Designing a minibinder against a MerR family regulator

This site asks a binder to satisfy several kinds of chemistry at once. A helix presents nonpolar and aromatic side chains, a neighbouring glycine-containing loop exposes polar backbone, and both acidic and basic residues lie around them. The target is a MerR family transcriptional regulator from Sphingomonadales, possibly a single domain of it.

Target sequence: MTSVDKIRAKAVKEICGFGSVAMIDYLERSGVFIPQIRRRKRRGVPRLYTFRDVLILKTIATLLENGASVAAIKDALEKLQAYRWKADPAVLEHSPGAIRHLVFSGGNFYFPRSRDELVDLTFDGQLTFAFVLDLDRLHTVVQSEWGQERIRLLG

Starting binder, 87 residues: GDEEKEKIIKEKYEKFKKQFEELAVKVLKDKEKNLDKFEEFVDEFDDFFDDFFDKVEDDDYLFKLFEKYLGKLLIEIDGFARYVENN

The two are predicted to dock like this:
């Protein structure tokens, strides 16, 4: 019985929405993305990615799509404490009391800690043309895509 | 030497940049006709960087040359490929 708790770079590219596998390799080599399982690449041994890796990479891809620079994204991941996320494909879960939204506007990231702060930033007009990333929704999307890839690998 | 590494990187940059710019224009004018060729280009680009990153594993100088010449282009190619897929 094959246990599928990791997936390959091509599947990661598809799930996260990167345009190329080379981009994932670049993010890792540049230190922007730190994989959960740190291994040197070896010939004939494919790089495998955990659910948390995919969640972080999806966050990166989404921010890139909305105009964030690679450098700004690295800083945002540190502020989110993304590498401490409890990401389990069997359970919809993220850190309790953690930041649930990321707001990107005018080249800057904001990390509202409550719905009231989020509304004040966006609805009250403090930030114009803001992109809002809902981390709970992003987790759900990745969980669904991960589940589909797991079914494909088991078949 | 180091001068030879830089020459090779610059030559790869010029090649990929020219190919990308030509294909990007064609895809924007007629996606259906040109998508297959663009996807072949992305595959060639991915294959190059798979081999390249094996070679730079412990060579920080070569990686810095990559960042200097190819890093921006990689980001642009990735972004355009994402745009094409979504539109």

All structures and binding effects here are computed, not measured. Substitutions are always in the binder, and each design is compared with the parent, the best design up to that point.

1. What does D54V/E57K/D59L/R82E do to binding? It is predicted to impair it severely. In the parent, Asp54 and Glu57 lie against the target's Lys41 and Arg40, Asp59 grazes its Arg29, and Arg82 rests on its Gly17, Phe18 and Leu64. The variant has no reliable pose. Stripping acids from beside basic target residues may hurt, but no substitution is isolated.

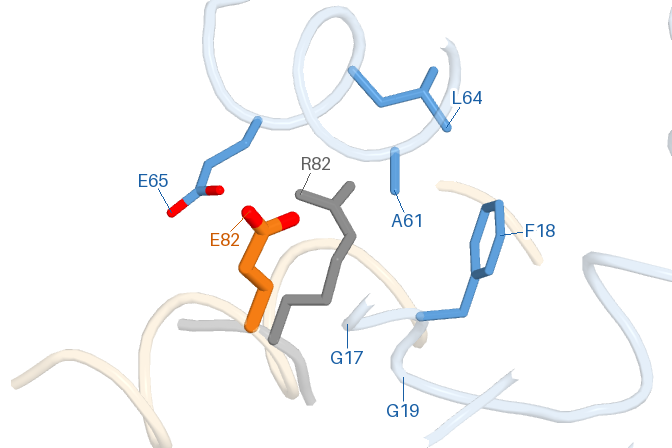
R82E near target Gly17, Phe18 and Leu64, overlaid on the parent's pose, with the old side chain gray, the new one orange and target residues blue. Each close-up shows one of several predicted models, with close polar atoms joined by dashes; the text follows the consensus of the predictions, so the two can differ.

2. Which way does binding move with F45Y/D60E/F63L/R82Y? Steeply downward, by prediction. The parent's Phe45 touches target Ala22, Asp60 pairs with target Arg29, and Phe63 covers target Tyr26, Arg29 and Ser30. Altering these along with Arg82 leaves no dependable placement, so the cause is unresolved.

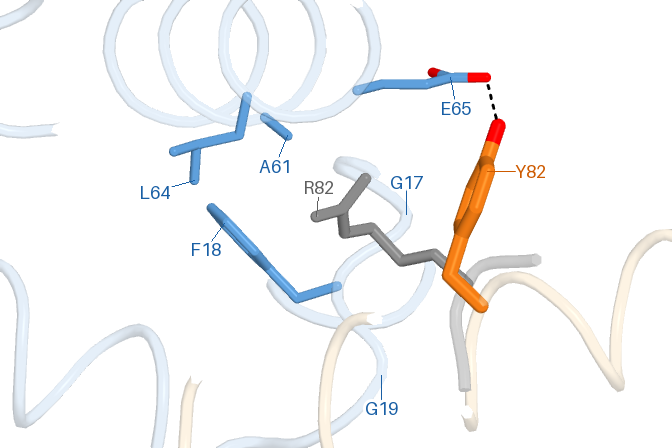
R82Y with target Gly17, Phe18, Leu64 and Glu65.

3. Is D59S positive, negative or null for affinity? Negative, the model suggests. Binder Asp59 only brushes target Arg29, and serine makes no lasting contact. Elsewhere, some packing is gained and some lost, and binder Asp46 gives up its hydrogen bond to the target's Ala22 backbone. The effect may therefore be indirect.

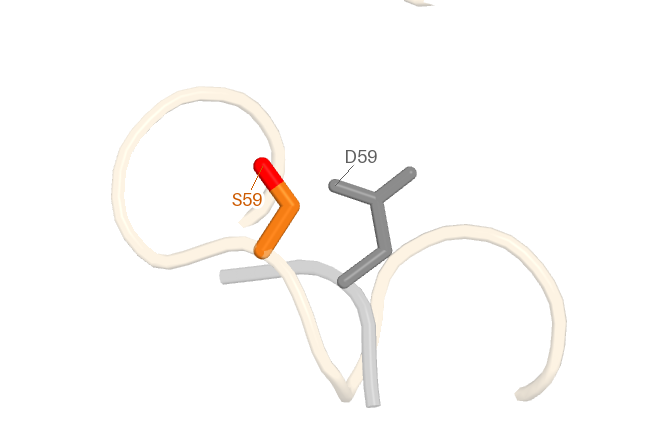
D59S, with no target residue near enough to draw.

4. What should we expect D60E to do to binding strength? Probably nothing, according to the prediction. Glutamate keeps the salt bridge that aspartate makes with target Arg29, whose flexible side chain presumably accommodates the extra length. The parent stays.

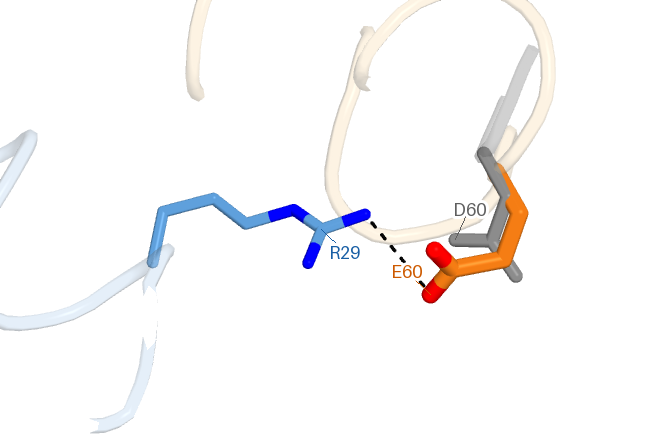
D60E with target Arg29.

5. Would skipping F63H/F66W/D78W mean missing a better binder? No, predicted binding falls sharply. The parent's Phe63 and Phe66 lie against target Tyr26, while Asp78 hydrogen-bonds to the target's Gly19 and Ser20 and touches its Met23. The variant cannot be placed with confidence. Tryptophan may be too bulky against that loop, though the other substitutions could contribute.

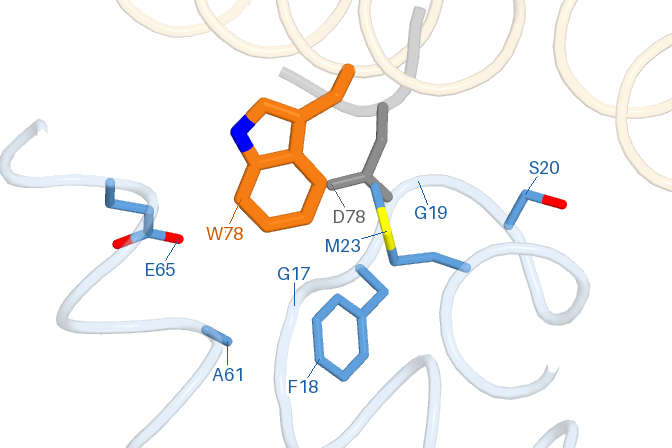
D78W with target Gly19, Ser20 and Met23.

6. What is the likely effect of V56I/D59N/L74K/R82Q? A large loss in modelled binding. The parent's Val56 bonds through its backbone to target Arg29, and Leu74 sits on target Ala22, Met23 and Tyr26. No credible pose remains. Burying a lysine charge on that nonpolar patch is a plausible cause, although it is not tested alone.

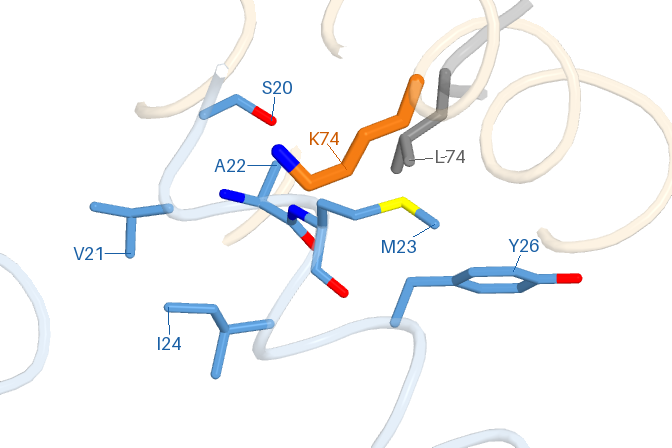
L74K near target Ala22, Met23 and Tyr26, overlaid on the parent's pose.

7. How does D78I affect binding? It greatly impairs predicted binding, and the pose becomes uncertain. Isoleucine's side chain cannot reproduce the hydrogen bonds from binder Asp78 to the target's Gly19 and Ser20 backbone and Ser20 side chain. This single substitution suggests that the loop needs a polar partner here.

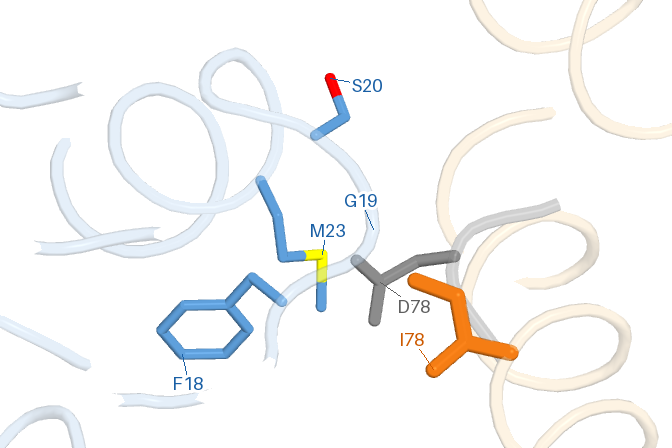
D78I with target Gly19, Ser20 and Met23.

8. In which direction does D50I shift binding? Upward in the model, and this design becomes the parent. Binder Asp50 forms a salt bridge with target Lys41 but also sits close to the like-charged target Asp25. Isoleucine instead packs against target Ala22 and Asp25, and neighbouring contacts rearrange. Relieving repulsion and adding nonpolar contact apparently outweigh the lost bridge.

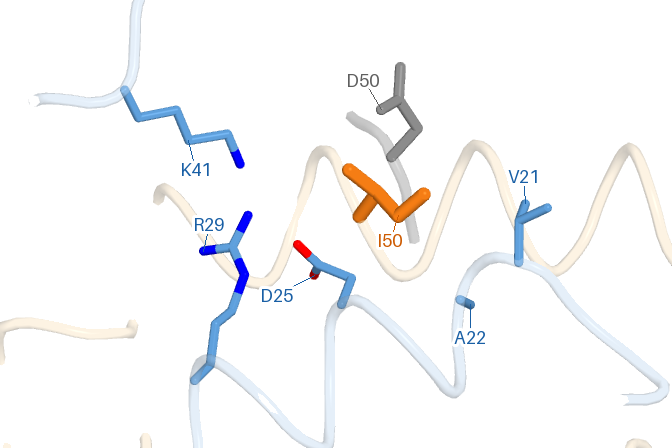
D50I with target Ala22, Asp25 and Lys41.

9. How does I75F/D78N/R82S/N86K rate for affinity? Positive, by prediction, and all four substitutions carry forward. Binder Ile75 touches only target Met23, whereas phenylalanine also reaches target Tyr26 and Val70. Asn78 preserves the bonds to the target's Gly19 and Ser20 backbone. Ser82 replaces arginine's packing with hydrogen bonds to the target's Gly17 backbone and Glu65, and Lys86 turns a faint contact with that glutamate into a salt bridge. Their individual shares are unknown.

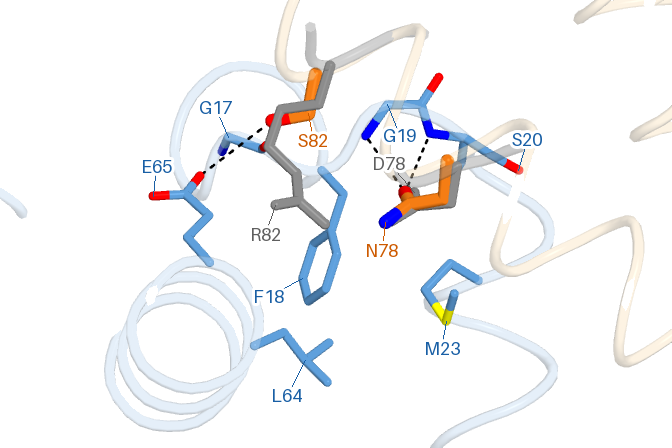
D78N and R82S with target Gly17, Gly19, Ser20 and Glu65.

10. What might K26A/F53Y/E67H do to the strength of binding? Little, the model indicates, so the parent stays. Binder position 26 has no stable target contact either way. Tyr53 keeps phenylalanine's contact with target Arg29 but not with target Tyr26. His67 still touches that tyrosine, without glutamate's hydrogen bond. These contacts seem dispensable, unless opposing effects cancel.

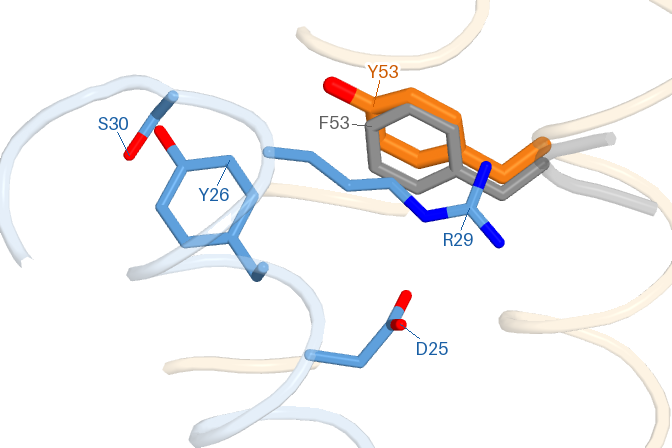
F53Y with target Tyr26 and Arg29.

11. Would passing over E57A/E67M/N78S cost us a better binder? No, computed binding declines. Ala57 gives up this parent's salt bridge to target Arg29, and Met67 cannot match glutamate's bond to target Tyr26. The shorter Ser78 still bonds to target Gly19 but loses target Ser20 and Met23. Binder Ser82 also releases target Glu65. The thinner polar network probably explains the decline.

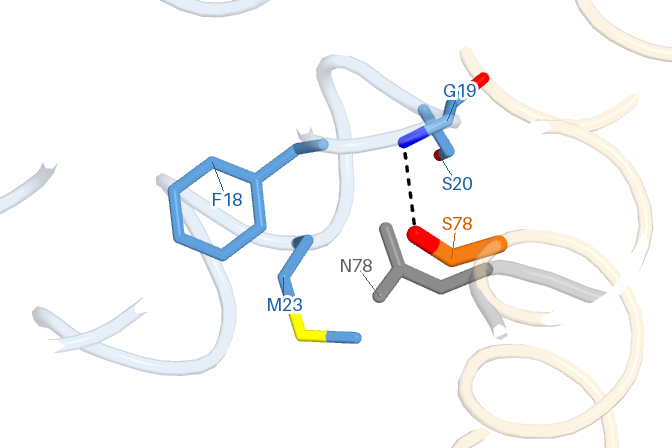
N78S with target Gly19, Ser20 and Met23.

12. What effect is D43E/D54V/S82N likely to have? A predicted loss in binding. Glu43 drops aspartate's salt bridge to target Lys6, and Val54 forfeits those to target Arg29 and Lys41. Asn82 keeps serine's hydrogen bonds, making the lost charge pairs the likelier explanation.

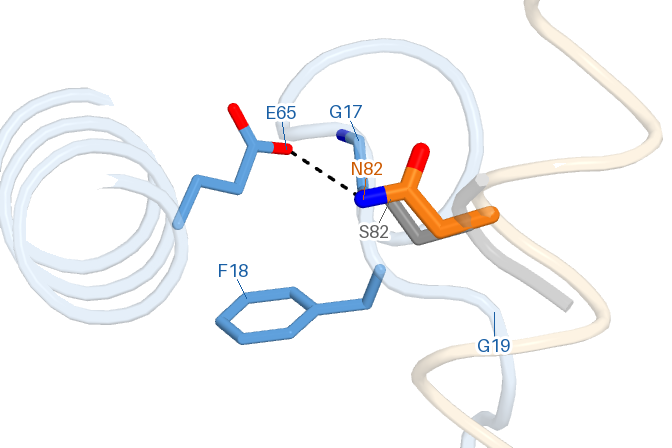
S82N with target Gly17 and Glu65.

13. What does K68G/G71V/A81S do to binding? It enhances predicted binding, giving a new parent. Binder position 68 stays clear of the target. Val71 reaches target Tyr26 where glycine makes no steady contact, and Ser81 adds a backbone hydrogen bond to alanine's contact with target Gly19. Binder Asp51 gains a salt bridge to target Arg43, while binder Glu67 leaves the tyrosine. The added packing and polar bonds may all contribute.

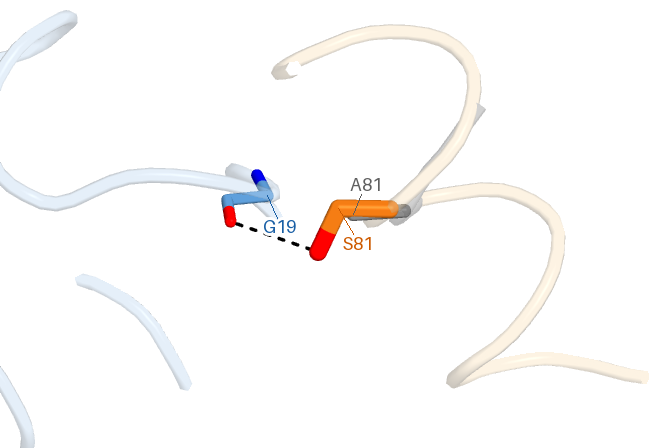
A81S with target Gly19.

14. Which way does V42Q take binding? Downward, in the prediction. Binder Val42 packs against target Ser20. Glutamine instead hydrogen-bonds to the target's Gly19 backbone, and binder Asp46 also loses its packing on Ser20. The new bond seems a poor trade for the close fit of a compact side chain.

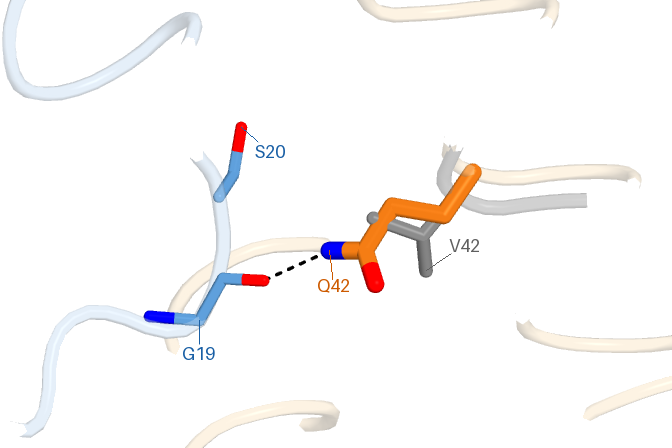
V42Q with target Gly19 and Ser20.

15. Is I50L/D54P/L74F positive, negative or null for affinity? Strongly negative, as modelled. Leu50 and Phe74 keep their predecessors' contacts, but Pro54 loses the salt bridges to target Arg29 and Lys41 and may distort its helix. Further away, binder Val42 and Asp46 lose packing on target Ser20, and Asp46 loses its bond to the target's Val21 backbone. The whole helix may sit less well.

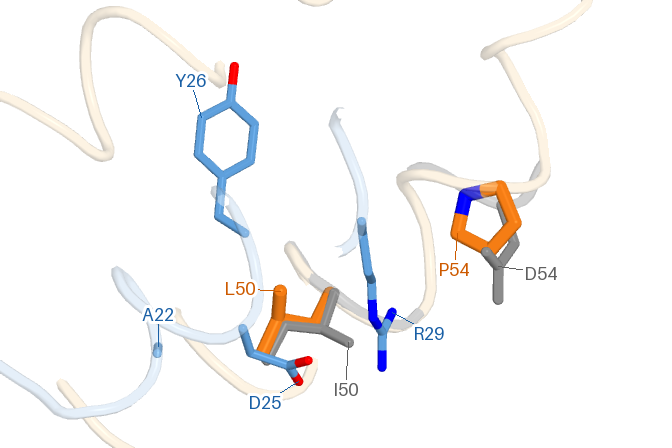
I50L and D54P near target Asp25 and Arg29, with the parent overlaid on the variant's pose.

16. What would we expect from D46L/F53L/E57S? Much weaker predicted binding, without a trustworthy pose. In this parent, Asp46 hydrogen-bonds to target Ser20 and the Val21 backbone, Phe53 covers target Tyr26 and Arg29, and Glu57 pairs with target Lys41. An acid suits the free backbone NH groups at the start of a target helix, so replacing Asp46 is one plausible cause.

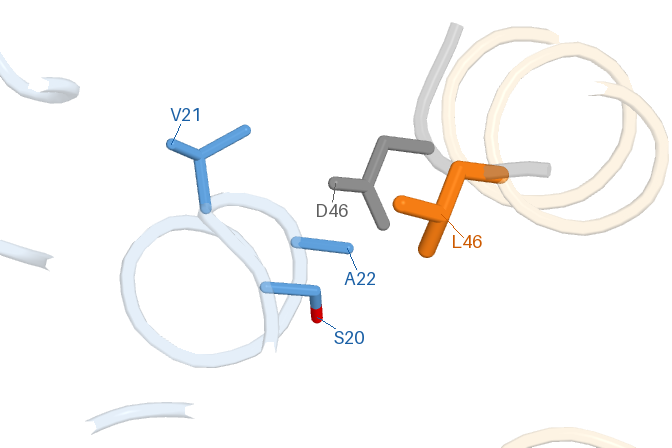
D46L with target Ser20, Val21 and Ala22.

17. Would leaving out I50P mean missing a better binder? No, it is predicted to bind about as well, and the parent stays. Proline loses isoleucine's contact with target Ala22 but keeps the packing on target Asp25 and the backbone bond to target Arg29. This fits the idea that removing the original negative charge matters more than isoleucine's exact shape.

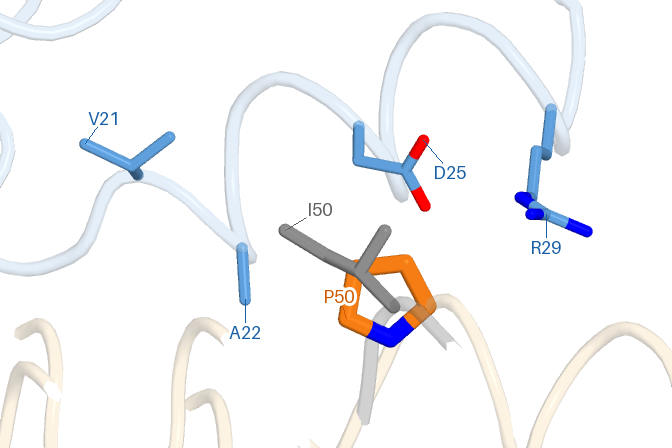
I50P with target Ala22, Asp25 and Arg29.

18. What is the likely effect of F49W/I50M/L74F? A large predicted loss, with no well-defined pose. The parent's Phe49, Ile50 and Leu74 all meet target Ala22, and Phe49 and Leu74 also touch target Tyr26. Larger or longer side chains may overcrowd this shared surface, though none can be blamed alone.

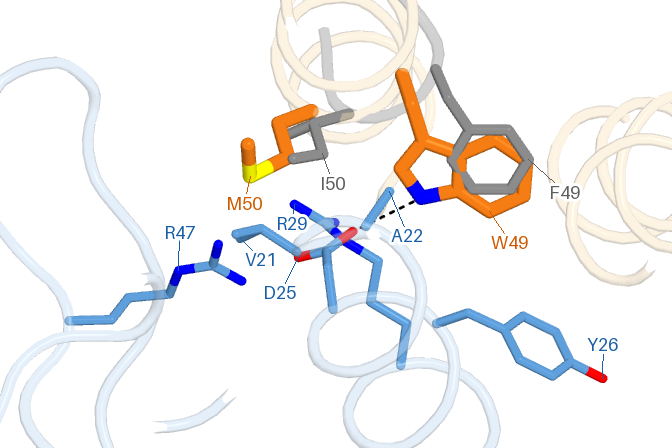
I50M and F49W with target Ala22, Asp25 and Tyr26.

The best design overall is design 13, which carries D50I/K68G/G71V/I75F/D78N/A81S/R82S/N86K. Its interface is modelled with confidence, and it is predicted to bind far better than the starting binder.

Final sequence: GDEEKEKIIKEKYEKFKKQFEELAVKVLKDKEKNLDKFEEFVDEFDDFFIDFFDKVEDDDYLFKLFEGYLVKLLFEINGFSSYVEKN

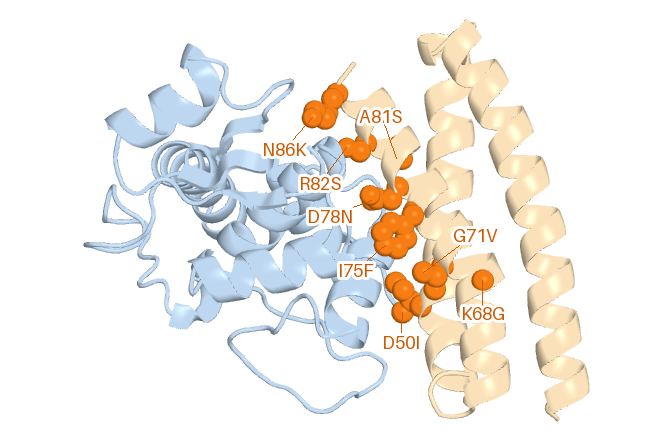
The final complex, with the target pale blue, the binder pale orange and side chains that differ from the start as orange spheres.

What does this target want from a binder? The predictions favor a fitted nonpolar surface over its Ala22, Met23 and Tyr26, supplied by binder Phe49, Phe53, Val71, Leu74 and Phe75, with an uncharged residue at position 50 facing target Asp25. Along the target's Gly17 to Ser20 loop, they favor compact hydrogen-bonding side chains, namely binder Asp46, Asn78, Ser81 and Ser82, with Val42 packed alongside. At the edges they favor complementary charges: binder Asp51, Asp54 and Glu57 toward target Arg29, Lys41 and Arg43, and binder Lys86 toward target Glu65.

Single substitutions argue against aspartate at binder position 50, isoleucine at 78, glutamine at 42 and serine at 59. Less certainly, because the evidence comes from combinations, the predictions disfavor removing the acids at 46 and 54, placing a charge at 74, or adding bulk around target Ala22.